# Substitutions in a nanobody modelled against an actinomycete AAA family ATPase

The starting design was a 124-residue nanobody (VHH) set against an AAA family ATPase from Actinomycetes.

Target sequence: MATLFITCGLQAAGKTTLAKRLEQEQSALRLTADEWLRELHPALAGAELEPLRDPVERVQWGTAIRALDLGCNVVLDWGLWSRQERDHYRSKARALGARVVLCVLDPPIDERWERLSLRNVGLPDDSYLPITWAELEATAALFQRPTPEELALFDPL

Starting nanobody sequence: EVQLVESGGGLVRAGGSLRLSCAASLRGSQSHKQLYGWFRQDPGKEREFVAAIAALGDNPSYPDSVKGRFTISKDNARNAVYLQMNNLKPEDTAVYYCAVIRVYGILGPPISYWGQGTQVTVSS

The predicted pose of the binder on its target:
């Protein structure tokens, strides 16, 4: 029985680091949307990438279905900030007979700010534009934090 | 393109209430990556976060300084965003801005659209 791992958390929450660990430890195919977007469109900035995200995730999901059906574990490294999105993919994985594990990353805003600041210093391209502290604070409204009721719908690790 | 127009600012005594409105010209469907926000700014200072709500769903967020006193709401049919401000204090005096913010993955900054601002003045 294959397992679908779903990471969820805001920008700079550590999702991709966890997804890479799960890839190694669980022999899972890691599907990181931002990685494909960057590879397919190396010259585009984040604003120009937004219309392209949904098509990339659709192709990644088709790949995930095939991997799960073949008995391969999968990690979705998408944001999945809303309850509706998480319900959708949980239901789809259940219909395939897969286990589904939710990996929540919700670090304090100070830690997210520090990660964004360090990434800015180390990044070579000029497509990285600063987010203000106030804008980062506002992004909390996008994350519909999993409740205990929702967490109970997922399988344990 | 997004255009935002705030209204409802003014002068009020401490302890009073004001309701700010923001009319947004939006095109297309709402997104899980879009929020509406209210921010405020004193001259010479950085903009301060006041309230935000997801464009889809009902997920408001507030800093401790206004929690319990301010309420953000939206009317998606009218493309309108509201800020109800109760029990106003002199430190709430500022220019208040409405915003639409679209957030992407780690590859880029948010796209933020701002209104012109509306003055709120709270007297002792």
């Amino acid at each position: 029985m294959a397992t679908l791992f779903i990471t969820c958390g805001l920008q700079a929450a550590g999702k991709t680091t966890l997804a890479k660990r799960l890839e190694q430890e669980q022999s899972a195919l890691r599907l990181t949307a931002d990685e494909w977007l960057r590879e397919l469109h190396p010259a585009l900035a984040g604003a120009e990438l937004e219309p392209l995200r949904d098509p990339v995730e659709r192709v990644q999901w088709g790949t995930a279905i095939r991997a799960l059906d073949l008995g391969c574990n999968v990690v979705l490294d998408w944001g999945l900030w809303s309850r509706q999105e998480r319900d959708h993919y949980r239901s789809k994985a259940r219909a395939l007979g897969a286990r589904v594990v939710l990996c929540v990353l919700d670090p304090p805003i100070d830690e997210r700010w520090e990660r964004l600041s360090l990434r800015n210093v180390g990044l070579p391209d000029d497509s990285y534009l600063p987010i203000t502290w106030a804008e980062l604070e506002a992004t909390a409204a996008l994350f519909q934090r999993p409740t205990p009721e929702e967490l109970a719908l997922f399988d344990p690790l | 393109e997004v255009q935002l127009v705030e209204s409802g600012g003014g002068l009020v005594r401490a302890g009073g209430s004001l309701r700010l409105s923001c009319a947004a010209s939006l095109r297309g469907s709402q997104s899980h990556k879009q929020l509406y926000g209210w921010f405020r700014q004193d001259p010479g200072k950085e903009r301060e976060f006041v309230a935000a709500i997801a464009a889809l769903g009902d997920n408001p967020s507030y800093p401790d300084s206004v929690k319990g006193r301010f309420t953000i709401s939206k009317d998606n049919a009218r493309n309108a965003v509201y800020l109800q401000m109760n029990n106003l204090k002199p430190e709430d005096t500022a220019v208040y801005y409405c915003a639409v913010i679209r957030v992407y993955g780690i590859l880029g900054p948010p796209i933020s659209y701002w209104g012109q601002g509306t003055q709120v003045t709270v007297s002792s």

Numbering is sequential along each chain, rather than following an antibody scheme. All structures and binding outcomes here were computed, not measured.

The binder's CDR1 lay near target Trp81 and Glu85, while CDR2 and framework residues Phe39 and Phe49 covered the target's stretch from Ala134 to Gln144. CDR3 reached across target Gln11, Asp34, Gly46 to Glu50, Leu129 and Ile131.

Each round tested substitutions on the incumbent, the best design so far. Below, substituted positions belong to the binder, and the residues they contact to the target.

## Round 1: Leu35 to Thr, Pro110 to Arg, Ile111 to Leu

Leu35 rested on Ala138 and Leu142, Pro110 on Ile131, and Ile111 on Ala47. Predicted binding was greatly reduced, and the starting design remained the incumbent. No reliable pose emerged, perhaps because polar side chains had replaced nonpolar ones facing hydrophobic surface.

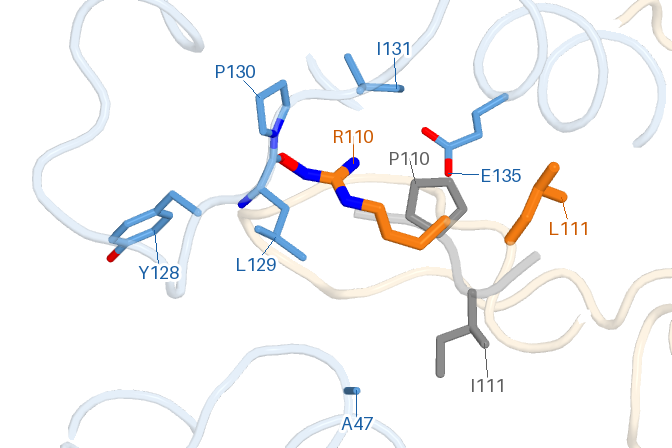
Pro110 to Arg and Ile111 to Leu near target Ala47 and Ile131, with old side chains gray, new ones orange and target residues blue. Throughout, dashed lines are the polar contacts of just the one model drawn; the description keeps to bonds found in a majority of the models.

## Round 2: Tyr104 to Ser, Ile106 to Phe, Ile111 to Tyr

Tyr104 touched Gly46, Ala47 and Glu50, Ile106 met Asp34, and Ile111 touched Ala47. Predicted binding was essentially unchanged, so the incumbent stood. Ser104 hydrogen-bonded to Glu50, Phe106 spread onto Leu37, Arg38 and Leu49, and Tyr111 kept Ala47. Wider packing at 106 may have offset the ring lost at 104.

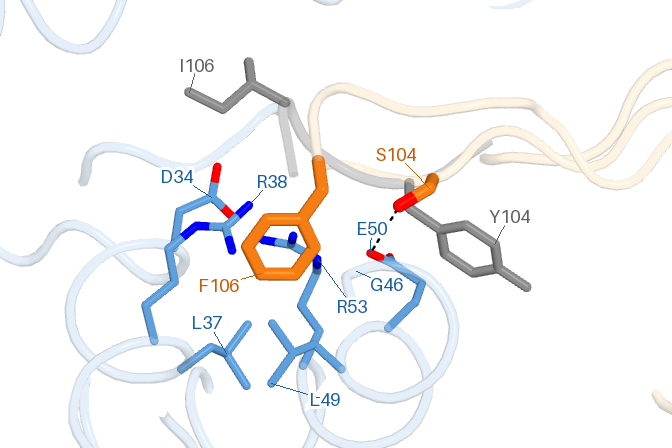
Ile106 to Phe and Tyr104 to Ser near target Asp34, Leu37, Leu49 and Glu50.

## Round 3: His32 to Arg, Leu107 to Val, Pro109 to Gly

His32 lay against Glu85, Leu107 against Leu49, and Pro109 against Leu129. This set left predicted binding about unchanged and was not kept. Arg32 formed salt bridges with Asp54, Glu57 and Glu85, but Val107 moved to Arg38 and Gly109 only grazed Tyr128 and Leu129. Lost packing possibly cancelled the charge pairing.

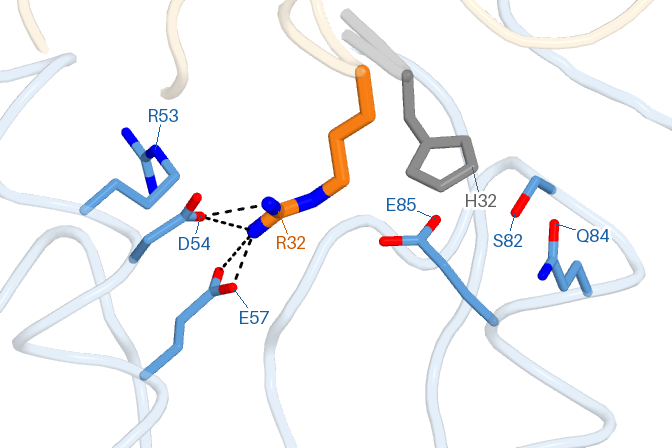
His32 to Arg near target Asp54, Glu57 and Glu85.

## Round 4: Ala52 to Tyr, Asn59 to Lys, Gly105 to Tyr

Ala52 sat on Ala138, Asn59 hydrogen-bonded to the backbone of Ala141 and Phe143, and the Gly105 backbone bonded to Gln11. Predicted binding was sharply reduced, and the incumbent stayed. The variant could not be placed with confidence; added bulk at close contacts was a plausible cause.

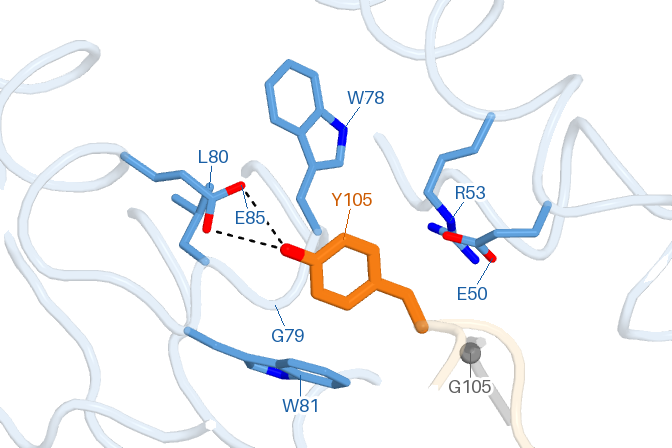
Gly105 to Tyr near target Glu50, Arg53 and Trp81.

## Round 5: Ser31 to Glu, Leu35 to Tyr, Leu107 to Met

Ser31 had no consistent partner, Leu35 touched Ala138 and Leu142, and Leu107 touched Leu49. The variant was dropped, with predicted binding much reduced and no dependable pose. Tyrosine may have crowded position 35, or Glu31 may have been repelled by the acidic surface near CDR1.

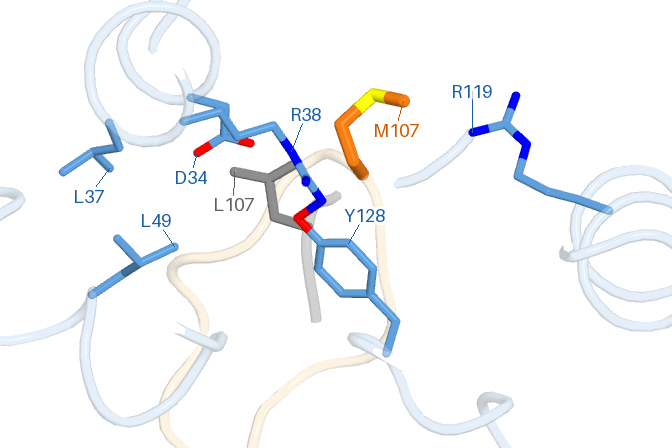
Leu107 to Met near target Leu37, Arg38 and Leu49.

## Round 6: Ala52 to Leu, Pro109 to Tyr

Ala52 contacted Ala138, and Pro109 contacted Leu129. A large reduction in predicted binding ruled out this pair. The pose was uncertain, and either enlarged side chain could have held the surfaces apart.

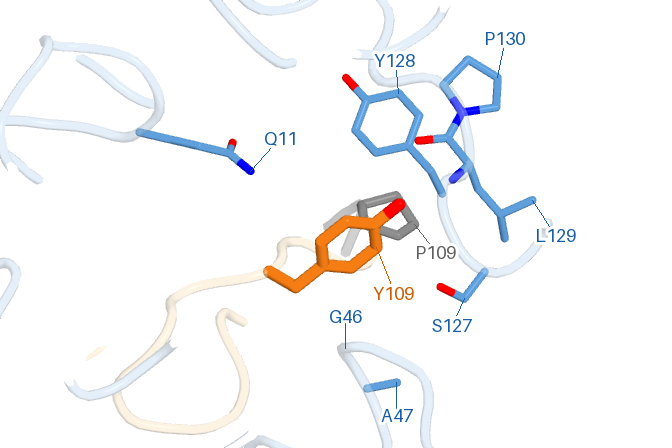
Pro109 to Tyr, overlaid on the incumbent's pose, near target Tyr128, Leu129 and Pro130.

## Round 7: Lys33 to Ile, Pro109 to Leu

Lys33 lay on Trp81, close to the like-charged Arg53, and Pro109 lay on Leu129. Predicted binding was strongly reduced, leaving the incumbent in place. Neither new residue held a stable contact, and binder His32, Ser61 and Ile106 also lost packing. Any relief from charge repulsion was apparently outweighed by a looser interface.

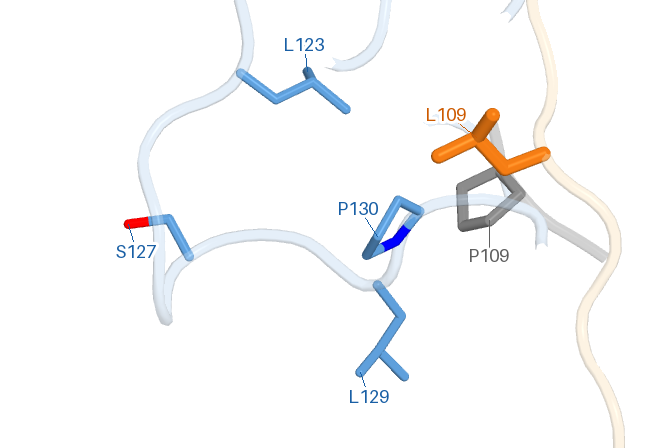
Pro109 to Leu near target Leu123, Leu129 and Pro130.

## Round 8: Leu35 to Phe, Ala52 to Leu

Both original residues touched Ala138, and Leu35 also reached Leu142. With predicted binding greatly reduced, neither substitution was kept. No trustworthy pose was found. Both replacements were hydrophobic, which suggested a problem of size or shape on this shared patch.

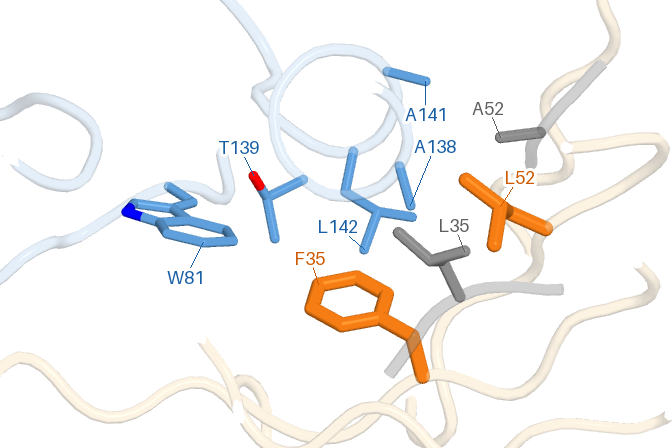
Leu35 to Phe and Ala52 to Leu near target Ala138, Ala141 and Leu142.

## Round 9: Leu35 to Asp, Leu56 to Ser, Ser61 to Val

Leu35 covered Ala138 and Leu142, Leu56 brushed Gln144, and Ser61 met Ala140 and Ala141. Predicted binding was reduced, and the variant was set aside. Asp35 retained only Leu142, Val61 only Ala141, and Ser56 had no steady partner. The pose shifted, taking CDR1 off Trp81 and Glu85. A carboxylate probably suited the nonpolar patch poorly.

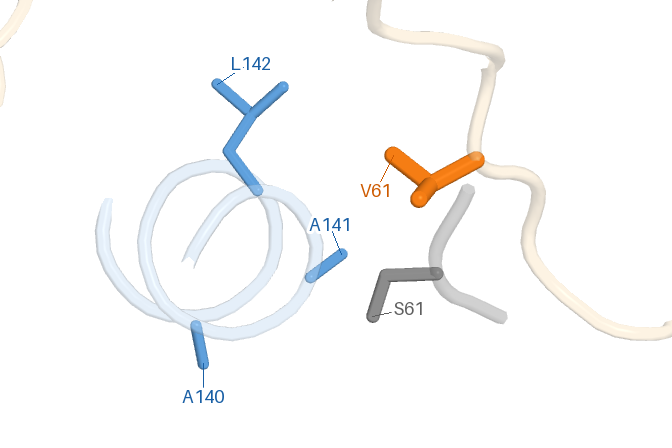
Ser61 to Val near target Ala140, Ala141 and Leu142.

## Round 10: Ile53 to Phe, Asn59 to Ile, Gly108 to Arg

Ile53 skimmed Ala141, Asn59 bonded to the Ala141 and Phe143 backbone, and the Gly108 backbone bonded to Gln11. The incumbent held, as predicted binding was heavily reduced. Phe53 and Ile59 made only glancing contact with Ala141, while Arg108 lay on Gly46. The hydrogen bonds at 59 and 108 had disappeared, which likely contributed.

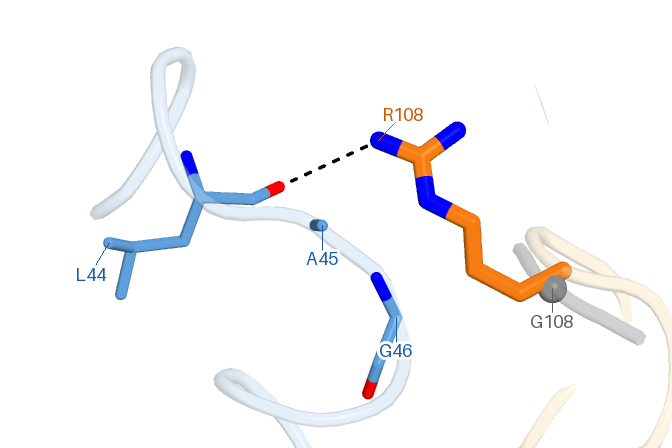
Gly108 to Arg near target Leu44, Ala45 and Gly46.

## Round 11: Ala54 to Phe, Ser61 to Leu, Ile111 to Ser

Ala54 grazed Ala141, Ser61 touched Ala140 and Ala141, and Ile111 touched Ala47. Predicted binding was far reduced, and the set was discarded. Without a reliable pose, crowding around Ala141 could not be distinguished from lost packing on Ala47.

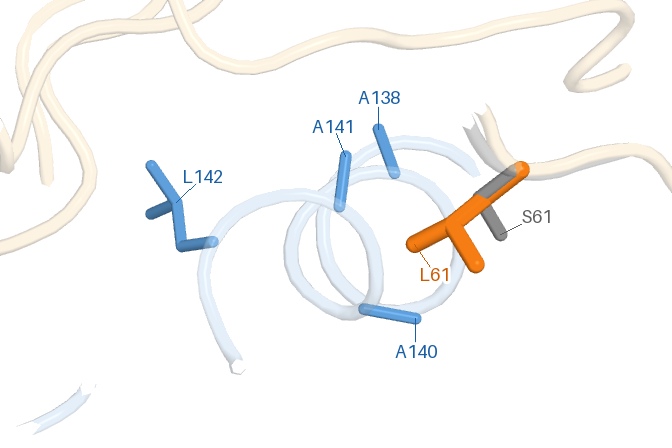
Ser61 to Leu, overlaid on the incumbent's pose, near target Ala140 and Ala141.

## Round 12: His32 to Arg, Lys33 to Tyr, Gly105 to Arg

His32 touched Glu85, Lys33 lay on Trp81 near Arg53, and Gly105 bonded to Gln11. Predicted binding was effectively unchanged, so the starting design remained. Arg32 again bridged to the acidic cluster, and Tyr33 lay against Glu50 and Trp81. Arg105 paired with Glu57 but pressed on Arg53, perhaps reintroducing the repulsion removed at 33.

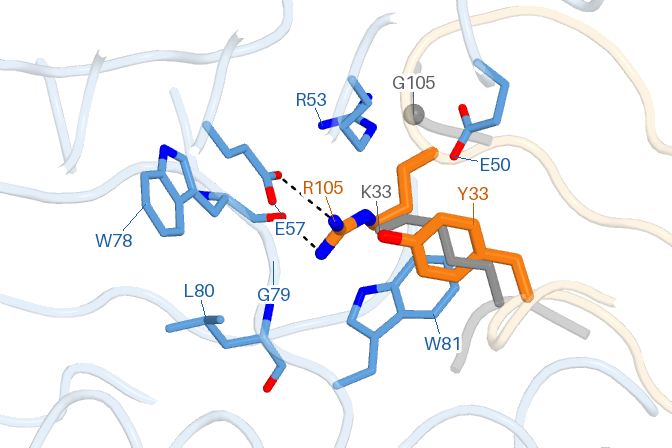
Gly105 to Arg and Lys33 to Tyr near target Glu50, Arg53, Glu57 and Trp81.

## Round 13: His32 to Lys, Asn59 to Gln, Tyr104 to Leu

His32 touched Glu85, Asn59 bonded to Ala141 and Phe143, and Tyr104 covered Gly46, Ala47 and Glu50. These substitutions left predicted binding roughly unchanged and were not adopted. Lys32 paired with Glu57 and Glu85 but not Asp54, Gln59 lost the Ala141 bond, and Leu104 kept only Gly46. Gains and losses seemed to balance.

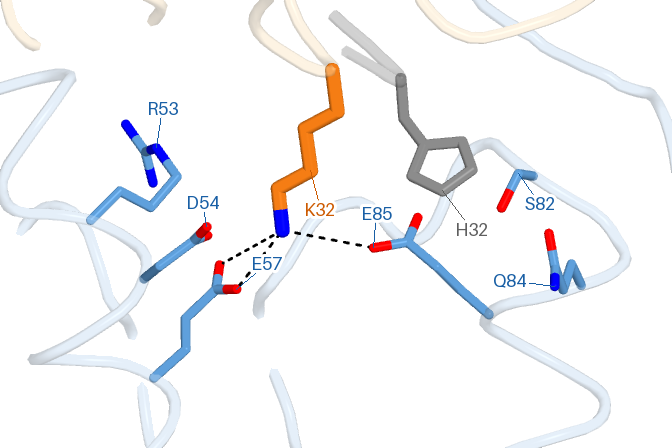
His32 to Lys near target Asp54, Glu57 and Glu85.

## Round 14: His32 to Arg, Gly57 to Asn, Tyr104 to Ile

His32 lay on Glu85, Gly57 brushed Gln144, and Tyr104 covered Gly46, Ala47 and Glu50. Predicted binding was improved, and this variant became the incumbent. Arg32 bridged to Asp54, Glu57 and Glu85, Asn57 lightly touched Ser82 and Gln144, and Ile104 lay on Gly46. Charge pairing probably helped, but Arg32 had brought no net gain in rounds 3 and 12, so the combination appeared to matter.

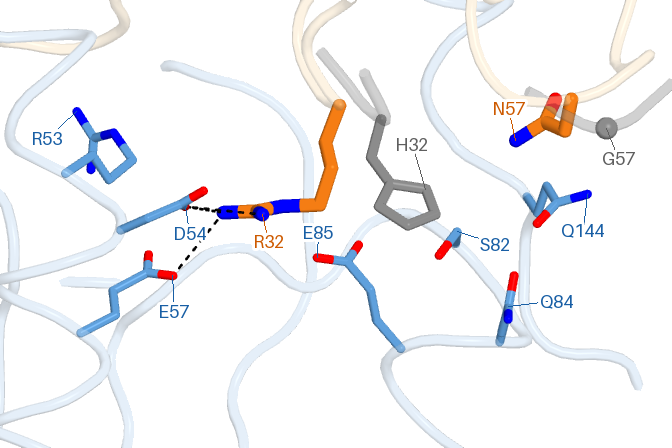
His32 to Arg and Gly57 to Asn near target Asp54, Glu57, Glu85 and Gln144.

## Round 15: Pro60 to Thr, Pro109 to Gly

In the new incumbent, Pro60 skimmed Ala141 and Pro109 rested on Tyr128, Leu129 and Pro130. The pair improved predicted binding and was carried forward. Thr60 remained peripheral, while Gly109 formed a backbone-to-backbone hydrogen bond with Leu129, which proline cannot donate. Binder Asn59 regained a bond to Phe143 lost in round 14. Freer backbones may have let both loops settle, although Gly109 had given no net gain in round 3.

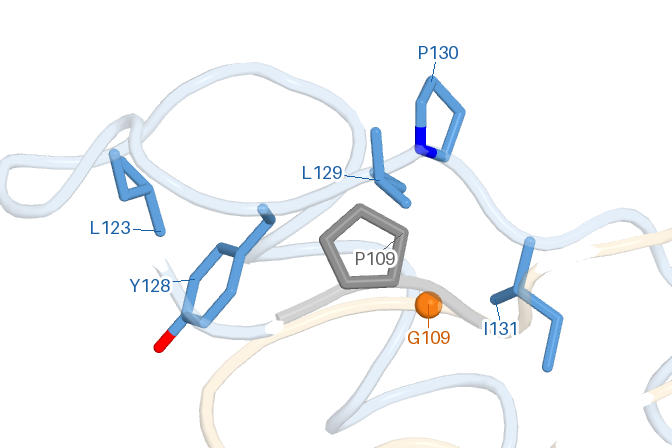
Pro109 to Gly near target Tyr128, Leu129 and Pro130.

## Round 16: Lys33 to Tyr, Gly105 to Pro, Leu107 to Thr

Lys33 now paired with Glu50 and touched Trp81, still near Arg53. The Gly105 backbone bonded to Glu50, and Leu107 lay on Arg38 and Leu49. Predicted binding was improved, giving a new incumbent. Tyr33 settled against Arg53 and Trp81, Pro105 against Glu50 and Arg53, and Thr107 made only faint contacts. Surrounding Arg53 with uncharged rings plausibly outweighed the lost polar contacts, including the Gly109 bond to Leu129.

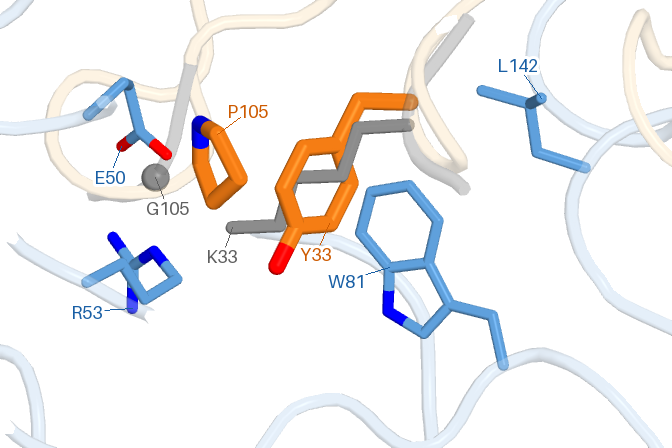
Lys33 to Tyr and Gly105 to Pro near target Glu50, Arg53 and Trp81.

## Round 17: Ala52 to Thr, Pro105 to Gln, Ile106 to Asn

Ala52 sat on Ala138, Pro105 on Glu50 and Arg53, and Ile106 among Asp34, Leu37, Arg38, Gly46 and Leu49. Predicted binding was greatly reduced, and the incumbent was retained. Thr52 hydrogen-bonded to the Ala138 backbone and the Gln105 backbone to Glu50, but Asn106 kept only Asp34 and binder Leu35 lost Ala138. The new bonds apparently could not compensate for the lost hydrophobic packing.

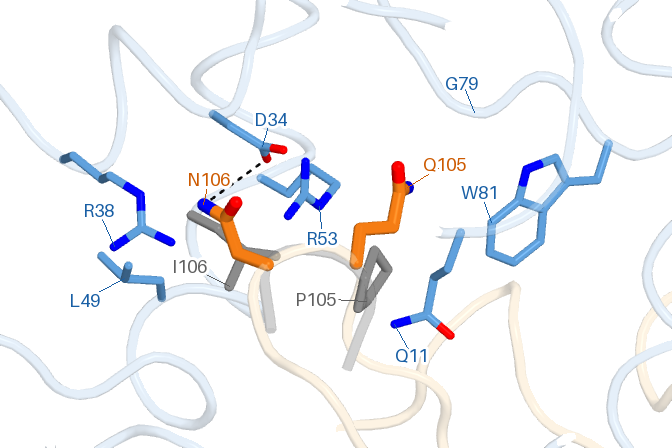
Ile106 to Asn and Pro105 to Gln near target Asp34, Leu49, Arg53 and Trp81.

## The resulting design

The round 16 variant was best overall, with a confidently modelled interface and predicted binding greatly improved over the start. It carried Arg32, Tyr33, Asn57, Thr60, Ile104, Pro105, Thr107 and Gly109.

Final nanobody sequence: EVQLVESGGGLVRAGGSLRLSCAASLRGSQSRYQLYGWFRQDPGKEREFVAAIAALNDNTSYPDSVKGRFTISKDNARNAVYLQMNNLKPEDTAVYYCAVIRVIPITGGPISYWGQGTQVTVSS

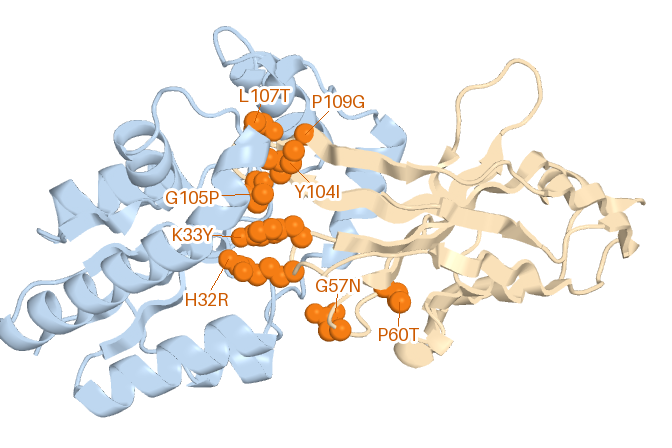
The whole final complex, with the target pale blue, the binder pale orange and side chains that differ from the start as orange spheres.

## What the predictions favor

No substitution was tested alone, so these preferences are inferred. The predictions favored arginine at binder position 32, facing target Asp54, Glu57 and Glu85, and uncharged rings at 33 and 105, around target Arg53. At 106 they favored a hydrophobic side chain reaching target Leu37 and Leu49. Position 104 accepted varied side chains, with isoleucine in the best design.

Against the target's Ala134 to Gln144 stretch, the predictions favored the original close fit: binder Leu35, Phe39, Phe49, a small Ala52 and Ser61, and an amide at 59 to bond with the target backbone. Every variant that altered 35, 52 or 61 had reduced predicted binding. The predictions also argued against large side chains at 109, a polar one at 106, and positive charge beside target Arg53.